The target is the dinitrogenase iron-molybdenum cofactor biosynthesis domain-containing protein from a Chloroflexota bacterium.

Target sequence: MNSRLRKMRIVFGSNDGENIVPDHMGTAEHFYIFDLFEDGSSLLVEKRGNTSPEEEEGVHGDVKKLAVAINIFEDCDVVLGRRGSPNFVRMRDNTGFQPVVTRVASFDGAMSGLARSFDEIFALVERRKRGERPSDIPIVGRGG

Starting nanobody, the first template: EVQLVESGGGLVQAGGSLRLSCVASGIIFSLNHMAWYRQPPGNERDWVATIWGKRTYYADSVKGRFTVSRDNAKNTLYLQMNSLEPEDTATYYCWDVFRKIWGQGTLVTVSS

Predicted starting complex, target first:
């Protein structure tokens, strides 16, 4: 029964449906949403189009970008990307999402890495839900 | 400088209700990711509720009785507390998660 297992909802961006975009997710054509369960199983929840508006400059634009991110994948816990970038740090500091970096590009490899680190990442997600702001950005996946 | 000021605390009998407010003052302020904590007399500060985006989370001890909300136009965070119990007696603090700013607190005393 999946309803009794702890789970995390994961979002990542992709142009080809198999690999995570190499830069920040704002460049992706689609966002892929998965539920990852503590037993290592996963389910695709949804493929969402990237409908983000053009960026506005300044402080006002930063608030609008946060609001758009909240709406597009508001139900997600973890944002998975390929590189720790300044934008990924801004997401850590200015949203409730837990960023995680993967060393591997494929959905399957990245999800396997997340599964191996489930307890650590789940604990970070729970801390964010309690109003904490952990600075950790876990790295998962093995390069080869 | 940004400051958070709580209000609405007071003495109430068990079973009663209170609404706490946390008003942000200073330069332009967004209440995007906020939380309520409470510190019972002689105890450590405990998490009560969190709001960020459209999502809300509650400690098990307050689920169904407390509701967190916000009004960004008024720079105000609210905590509606219903069915109060003596165990809810504490100083209540609002917390801006991203800016790491605490309010000064408002005392709630629930008498049996």
């Amino acid at each position: 029964m999946n309803s009794r297992l702890r789970k995390m909802r994961i979002v990542f961006g992709s142009n080809d449906g198999e690999n995570i975009v190499p830069d920040h997710m704002g460049t992706a054509e689609h966002f892929y949403i998965f539920d990852l369960f503590e037993d290592g199983s996963s389910l695709l929840v949804e493929k969402r189009g990237n409908t983000s508006p053009e960026e506005e400059e300044g402080v006002h634009g930063d608030v609008k970008k946060l609001a758009v991110a909240i709406n597009i994948f508001e139900d997600c816990d973890v944002v998975l990307g390929r590189r720790g970038s300044p934008n990924f740090v801004r997401m850590r500091d200015n949203t409730g999402f837990q960023p995680v970096v993967t060393r591997v590009a494929s959905f399957d490899g990245a999800m396997s890495g997340l599964a191996r680190s489930f307890d650590e990442i789940f604990a970070l997600v729970e801390r964010r839900k309690r109003g904490e702001r952990p600075s950790d950005i876990p790295i998962v996946g093995r390069g080869g | 400088e940004v400051q958070l000021v709580e209000s609405g605390g007071g003495l109430v009998q068990a079973g009663g209700s209170l609404r706490l407010s946390c008003v942000a003052s200073g330069i332009i302020f967004s209440l995007n990711h906020m939380a309520w904590y409470r510190q019972p007399p002689g105890n450590e500060r405990d998490w009560v509720a969190t709001i960020w985006g459209k999502r809300t989370y509650y400690a098990d001890s307050v689920k169904g009785r407390f509701t967190v909300s916000r009004d960004n136009a008024k720079n105000t965070l609210y905590l509606q507390m219903n069915s109060l119990e003596p165990e809810d007696t504490a100083t209540y603090y609002c917390w801006d998660v991203f800016r790491k700013i605490w309010g000064q607190g408002t005392l709630v005393t629930v008498s049996s």

Every structure and effect described here is computed, not measured: a structure prediction model modelled each complex, and each effect comes from comparing its scores for the interface before and after a change.

What happens if G53, in the nanobody's CDR2 loop, gains an acidic side chain through G53->D? This variant is predicted to bind worse than the template, so G53 stays. The glycine makes no steady contact with the target, and the new aspartate only brushes the target's I70. Charge may be the problem: the nearby stretch of the target is rich in acids (E74, D75, D77), an unfriendly setting for another negative group.

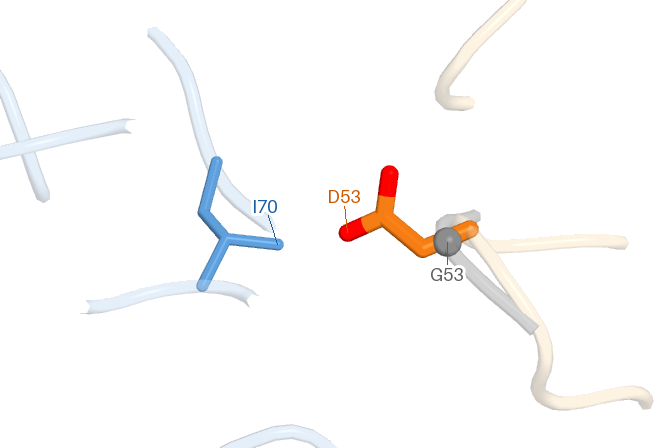
G53->D in CDR2, with the old residue in gray, the new one in orange and the target's I70 in blue. Here and below, any dashes link polar atoms that lie close in one sampled model; only those that persist from model to model count as bonds in the text.

Further along CDR2, Y57 rests against the target's K129. Can a small aliphatic residue do the same job, as in Y57->V? By the model, this variant is much less likely to bind, and the template is kept. The model no longer settles on a reliable placement for the complex, so there are no new contacts to interpret. Valine is much smaller than tyrosine and has no ring, so it probably covers too little of the long lysine side chain.

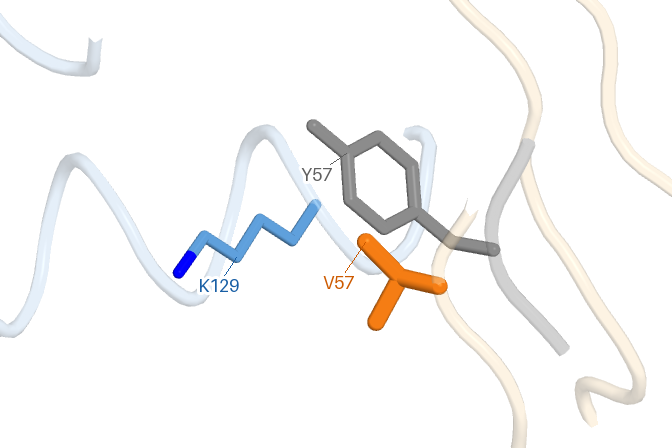
Y57->V in CDR2, beside the target's K129.

Does position 57 need tyrosine's hydroxyl, or only its ring? Y57->F tests this by removing the hydroxyl alone. The substitution is predicted to be helpful, and the variant becomes the new template. F57 still packs against the target's K129. Nearby, the backbone of K54 gains a hydrogen bond to the target's E74, while the R55 side chain loses one to the backbone of that same residue. Tyrosine's hydroxyl had no recorded hydrogen bond to the target, so a plain ring may simply suit this spot better.

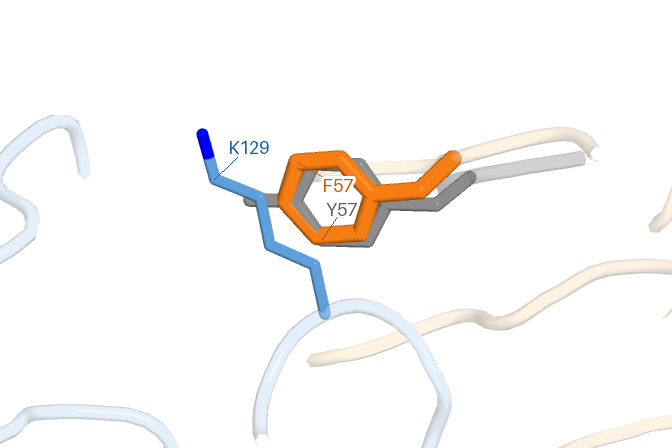
Y57->F in CDR2, beside the target's K129.

How does the template respond to two changes at once, F57->L in CDR2 + W95->Y in CDR3? The pair is predicted to weaken binding severely, and neither is carried forward. In the template, F57 packs on the target's K129, and the W95 side chain hydrogen-bonds to the backbone of the target's G131. The model finds no trustworthy pose for the double variant, so neither contact can be followed. One change swaps a ring for a branched aliphatic chain and the other a large aromatic for a smaller one, but the pair cannot show which does the damage.

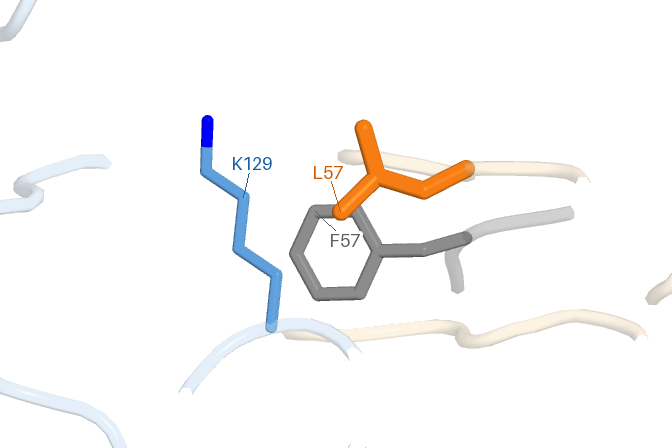
F57->L, one half of the double variant, beside the target's K129.

V97, in CDR3, sits against the target's G131. Is there room for a large aromatic there, as in V97->Y? This variant is expected to be a far weaker binder, and the template stands. Again the prediction gives no dependable arrangement of the two proteins. The likeliest explanation is size: tyrosine is much bulkier than valine, and the space beside G131 may not admit it.

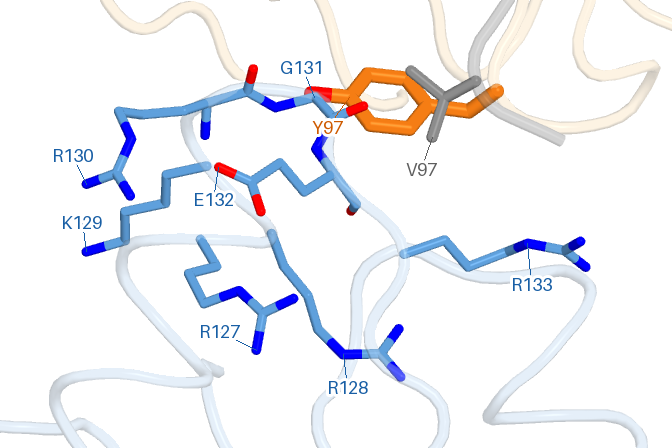
V97->Y laid onto the template's pose, with the target's R127, R128, K129, R130, G131, E132 and R133.

If position 57 favors a ring, will a polar one serve? F57->H puts histidine against the target's K129. The substitution is predicted to be very harmful and is dropped. On paper little is lost: H57 still packs on K129, and the R55 side chain even regains its hydrogen bond to the backbone of the target's E74. The contacts therefore don't account for the size of the drop. One possible factor is that histidine is more polar than phenylalanine and can carry a positive charge, which would be unwelcome beside a lysine.

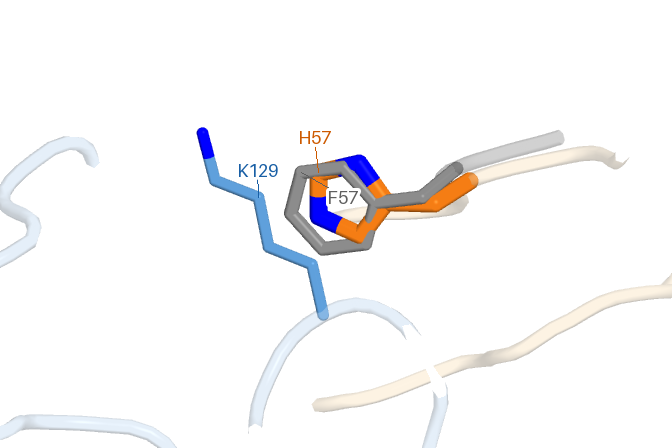
F57->H in CDR2, beside the target's K129.

W52, in CDR2, covers the target's T95, G96 and F97. How much rests on that one side chain? W52->G removes it entirely, and the variant is predicted to bind far worse, so W52 remains. G52 has no steady contact with the target. Some neighbors do find new ones: the H33 side chain hydrogen-bonds to the backbone of the target's R128, and R55 packs on E74. K54, however, loses its backbone hydrogen bond to E74. The new contacts seem unable to replace the broad aromatic surface that tryptophan provided.

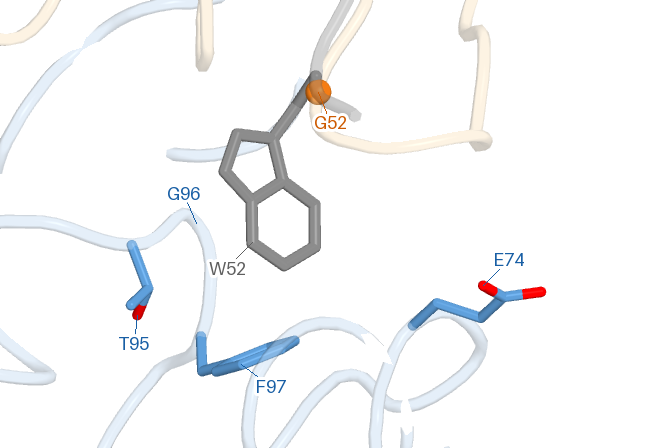
W52->G in CDR2, with the target's E74, T95, G96 and F97.

What does a long, basic side chain do at position 53, when paired with a change in CDR1? This variant combines N32->E + G53->R. Together they are predicted to strengthen binding, and both enter the template. R53 packs on the target's I70 and E74, hydrogen-bonds to N71 and forms a salt bridge with E74, where the glycine barely reached E74 at all. Position 32 has no steady target contact before or after. The visible gains are thus all at R53, whose positive charge suits the acidic E74, although the two substitutions were never scored separately.

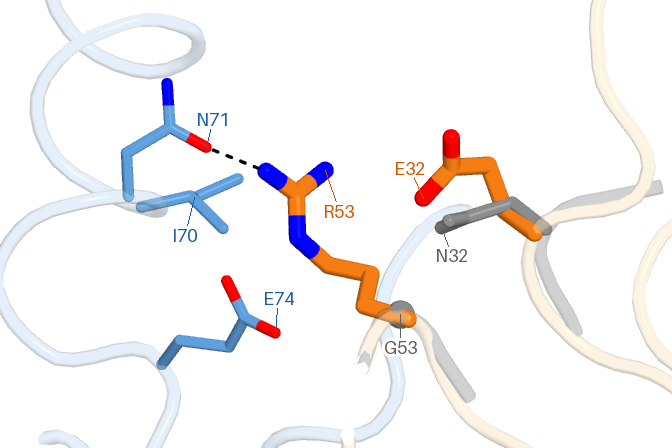
G53->R and N32->E, with the target's I70, N71 and E74.

Does the template tolerate undoing that arginine while also changing its neighbor, in R53->G + F57->H? The model rates this variant much less likely to bind, and the template is unchanged. G53 gives up the salt bridge, the hydrogen bond to the target's N71 and the packing on I70, keeping only a faint touch on E74. H57 still packs on K129. Both changes may contribute, since F57->H was predicted to be very harmful by itself in an earlier template, but this pair cannot divide the blame.

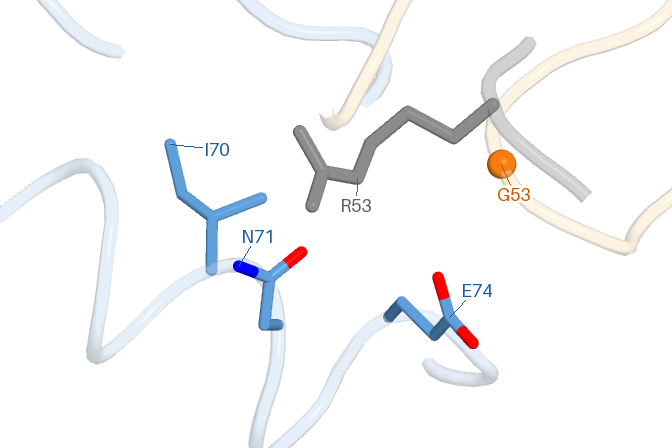
R53->G, one half of the double variant, with the target's I70, N71 and E74.

F98, in CDR3, packs on the target's N94 and T95, and its backbone hydrogen-bonds to R133. Must it be aromatic? F98->L keeps a greasy side chain but removes the ring. The substitution is predicted to be harmless, with binding about the same, and the template keeps F98. L98 holds on to N94 but loses the packing on T95 and the backbone hydrogen bond to R133. That those losses cost so little suggests that a hydrophobic side chain of moderate size is enough here.

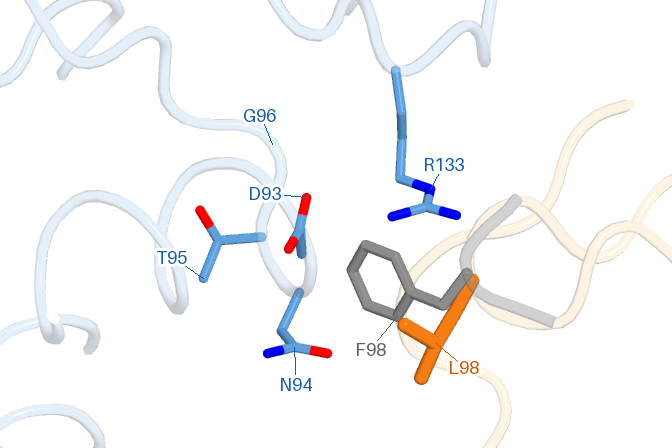
F98->L in CDR3, with the target's D93, N94, T95, G96 and R133.

R55, in CDR2, faces the target's acidic loop. It packs on D75, its side chain hydrogen-bonds to the backbone of C76, and it forms a salt bridge with D77, all despite having the like-charged K129 close by. What if its charge is reversed, with R55->E? The variant is predicted to bind far worse, and R55 stays. The model offers no confident placement. A glutamate facing E74, D75 and D77 would replace attraction with repulsion, which probably explains much of the loss.

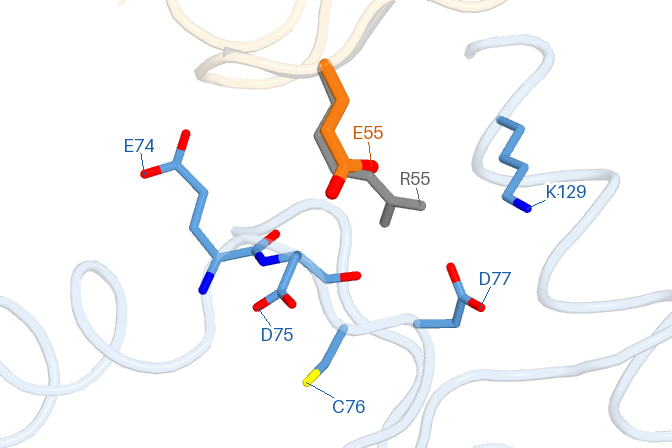
R55->E laid onto the template's pose, with the target's E74, D75, C76, D77 and K129.

Is a positive charge enough at position 55, or does it have to be arginine? R55->K keeps the charge and changes the shape. Even this mild-looking swap is predicted to weaken binding greatly, and it is not kept. The K55 side chain hydrogen-bonds to the backbone of the target's E74 and C76, yet the salt bridge with D77 and the packing on D75 are gone. Lysine's single charged amine is apparently no substitute for arginine's larger, flat charged group.

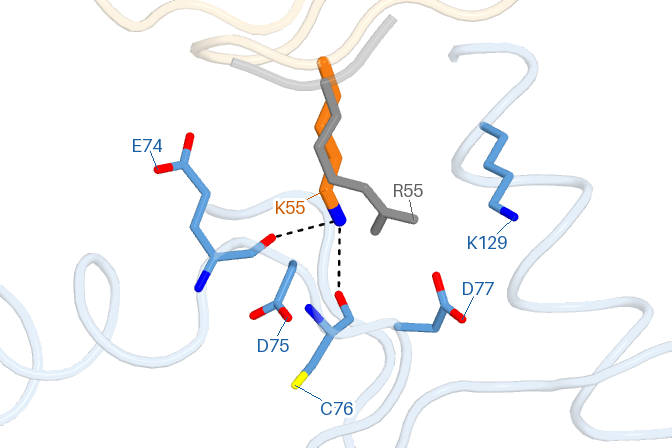
R55->K in CDR2, with the target's E74, D75, C76, D77 and K129.

Since position 57 sits on a lysine, would an acid pair with it? F57->D is the test. It is expected to give a much weaker binder, and F57 is retained. D57 does pack on the target's K129, but no salt bridge appears. Around it, T50 loses its packing on K129, K54 on E74 and R55 on D75, while W52 gains packing on I70 and F98 on R133. Swapping a hydrophobic ring for a small charged group seems to disturb the neighborhood more than the opposite charge repays.

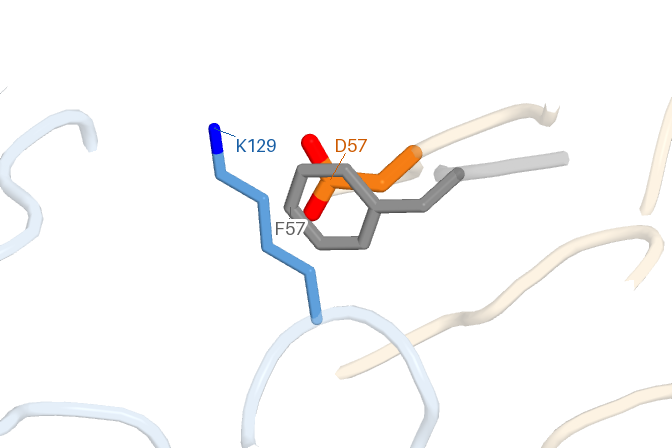
F57->D in CDR2, beside the target's K129.

What follows from trimming R55 to a stub while slightly enlarging V97, in R55->A + V97->I? This variant is predicted to be a far weaker binder, and both residues stay as they were. No convincing pose comes out of the model. Alanine can't make the salt bridge that R55 makes with the target's D77, a plausible cause of trouble. Whether isoleucine beside the target's G131 adds to it can't be told from this pair.

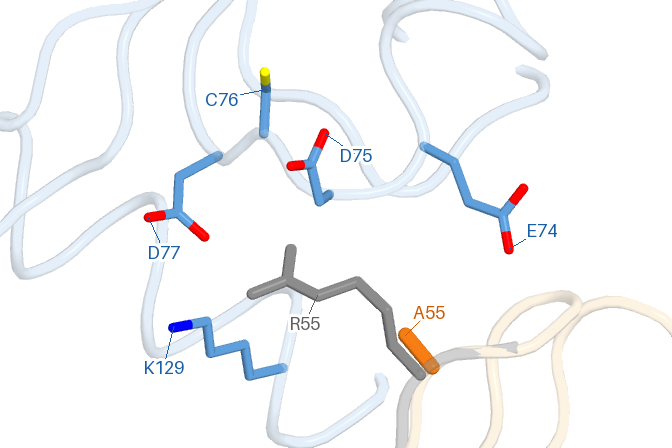
R55->A, one half of the double variant, with the target's E74, D75, C76, D77 and K129.

Could a large, polar aromatic stand in for the arginine, as in R55->Y? By the model, binding becomes much less likely, and the template holds. Once more there is no reliable pose to read. Tyrosine has size and a hydroxyl, but no positive charge to offer the target's D77, and that is the simplest explanation.

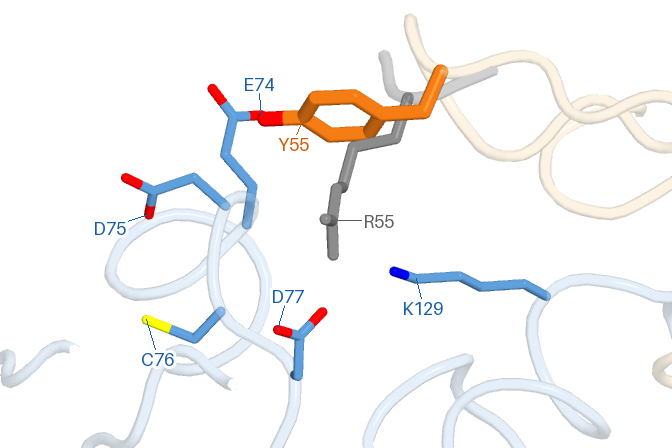
R55->Y in CDR2, with the target's E74, D75, C76, D77 and K129.

H33, in CDR1, lies near the target's T95, G96, R128 and G131 without properly engaging any of them. What does a larger aromatic do there, in H33->Y? It is predicted to strengthen binding, and it joins the template. Y33 packs on T95 and G96, and its side chain hydrogen-bonds to the backbone of R128. V97 also gains packing on R133. There is a price: W47 loses a side-chain hydrogen bond to the backbone of R130, and W52 its packing on F97. Tyrosine's bigger ring, with a hydroxyl attached, probably makes fuller use of this spot.

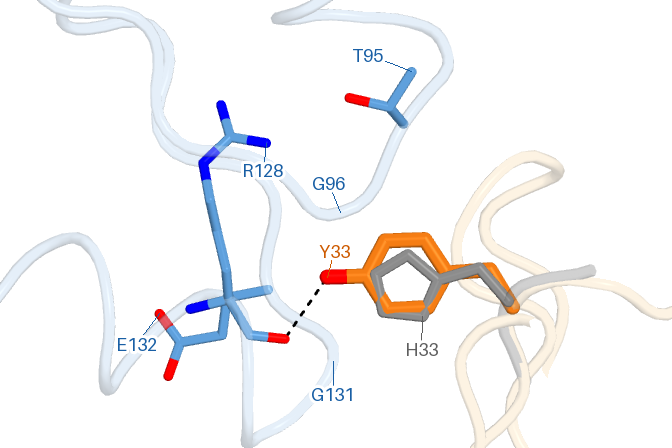
H33->Y in CDR1, with the target's T95, G96, R128, G131 and E132.

K100, in CDR3, sits close to the target's R133, two positive charges side by side. Does reversing one of them relieve the clash, with K100->D? The variant is predicted to bind far worse, and K100 is kept. D100 makes no steady contact with the target, so the hoped-for attraction to R133 never forms. Elsewhere, Y33 trades its packing on T95 for G131, and W95 loses its side-chain hydrogen bond to the backbone of G131. These shifts explain the large drop only in part.

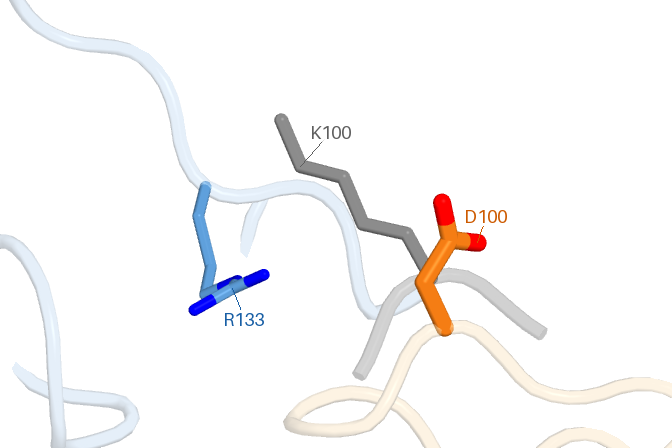
K100->D in CDR3, near the target's R133.

The best design overall is therefore the template that includes H33->Y. It carries N32->E, H33->Y, G53->R and Y57->F, and is predicted to bind far better than the starting nanobody.

Final nanobody: EVQLVESGGGLVQAGGSLRLSCVASGIIFSLEYMAWYRQPPGNERDWVATIWRKRTFYADSVKGRFTVSRDNAKNTLYLQMNSLEPEDTATYYCWDVFRKIWGQGTLVTVSS

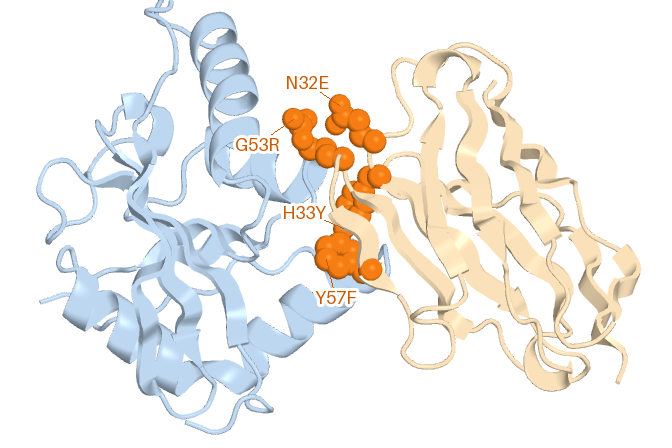
The whole final complex, target in pale blue and nanobody in pale orange, with the side chains that differ from the start as orange spheres.

What does this target want from a binder? Above all, the predictions favor an arginine at position 55, facing the acidic loop at D75, C76 and D77. Lysine, glutamate and tyrosine each fail there alone, and alanine fails in a pair. A second arginine, at 53, looks useful beside E74 and N71, though its gain arrived together with N32->E; an acid at 53 is best avoided.

Against K129, position 57 calls for a hydrophobic ring. Phenylalanine is favored over tyrosine, while valine, histidine and aspartate are all predicted to be much worse. Around T95 and G96, the model favors broad aromatics: tryptophan at 52 and tyrosine at 33. Position 98 is more forgiving, accepting phenylalanine or leucine.

Near G131 and R133, the predictions advise against tyrosine at 97 and aspartate at 100, even though a positive R133 seems to invite an acid. W95 changed only as part of a pair, so its own importance remains open. The broader lesson is that matching charges on paper is not enough: here, an acid placed near a lysine or an arginine is predicted to cost far more than it gives.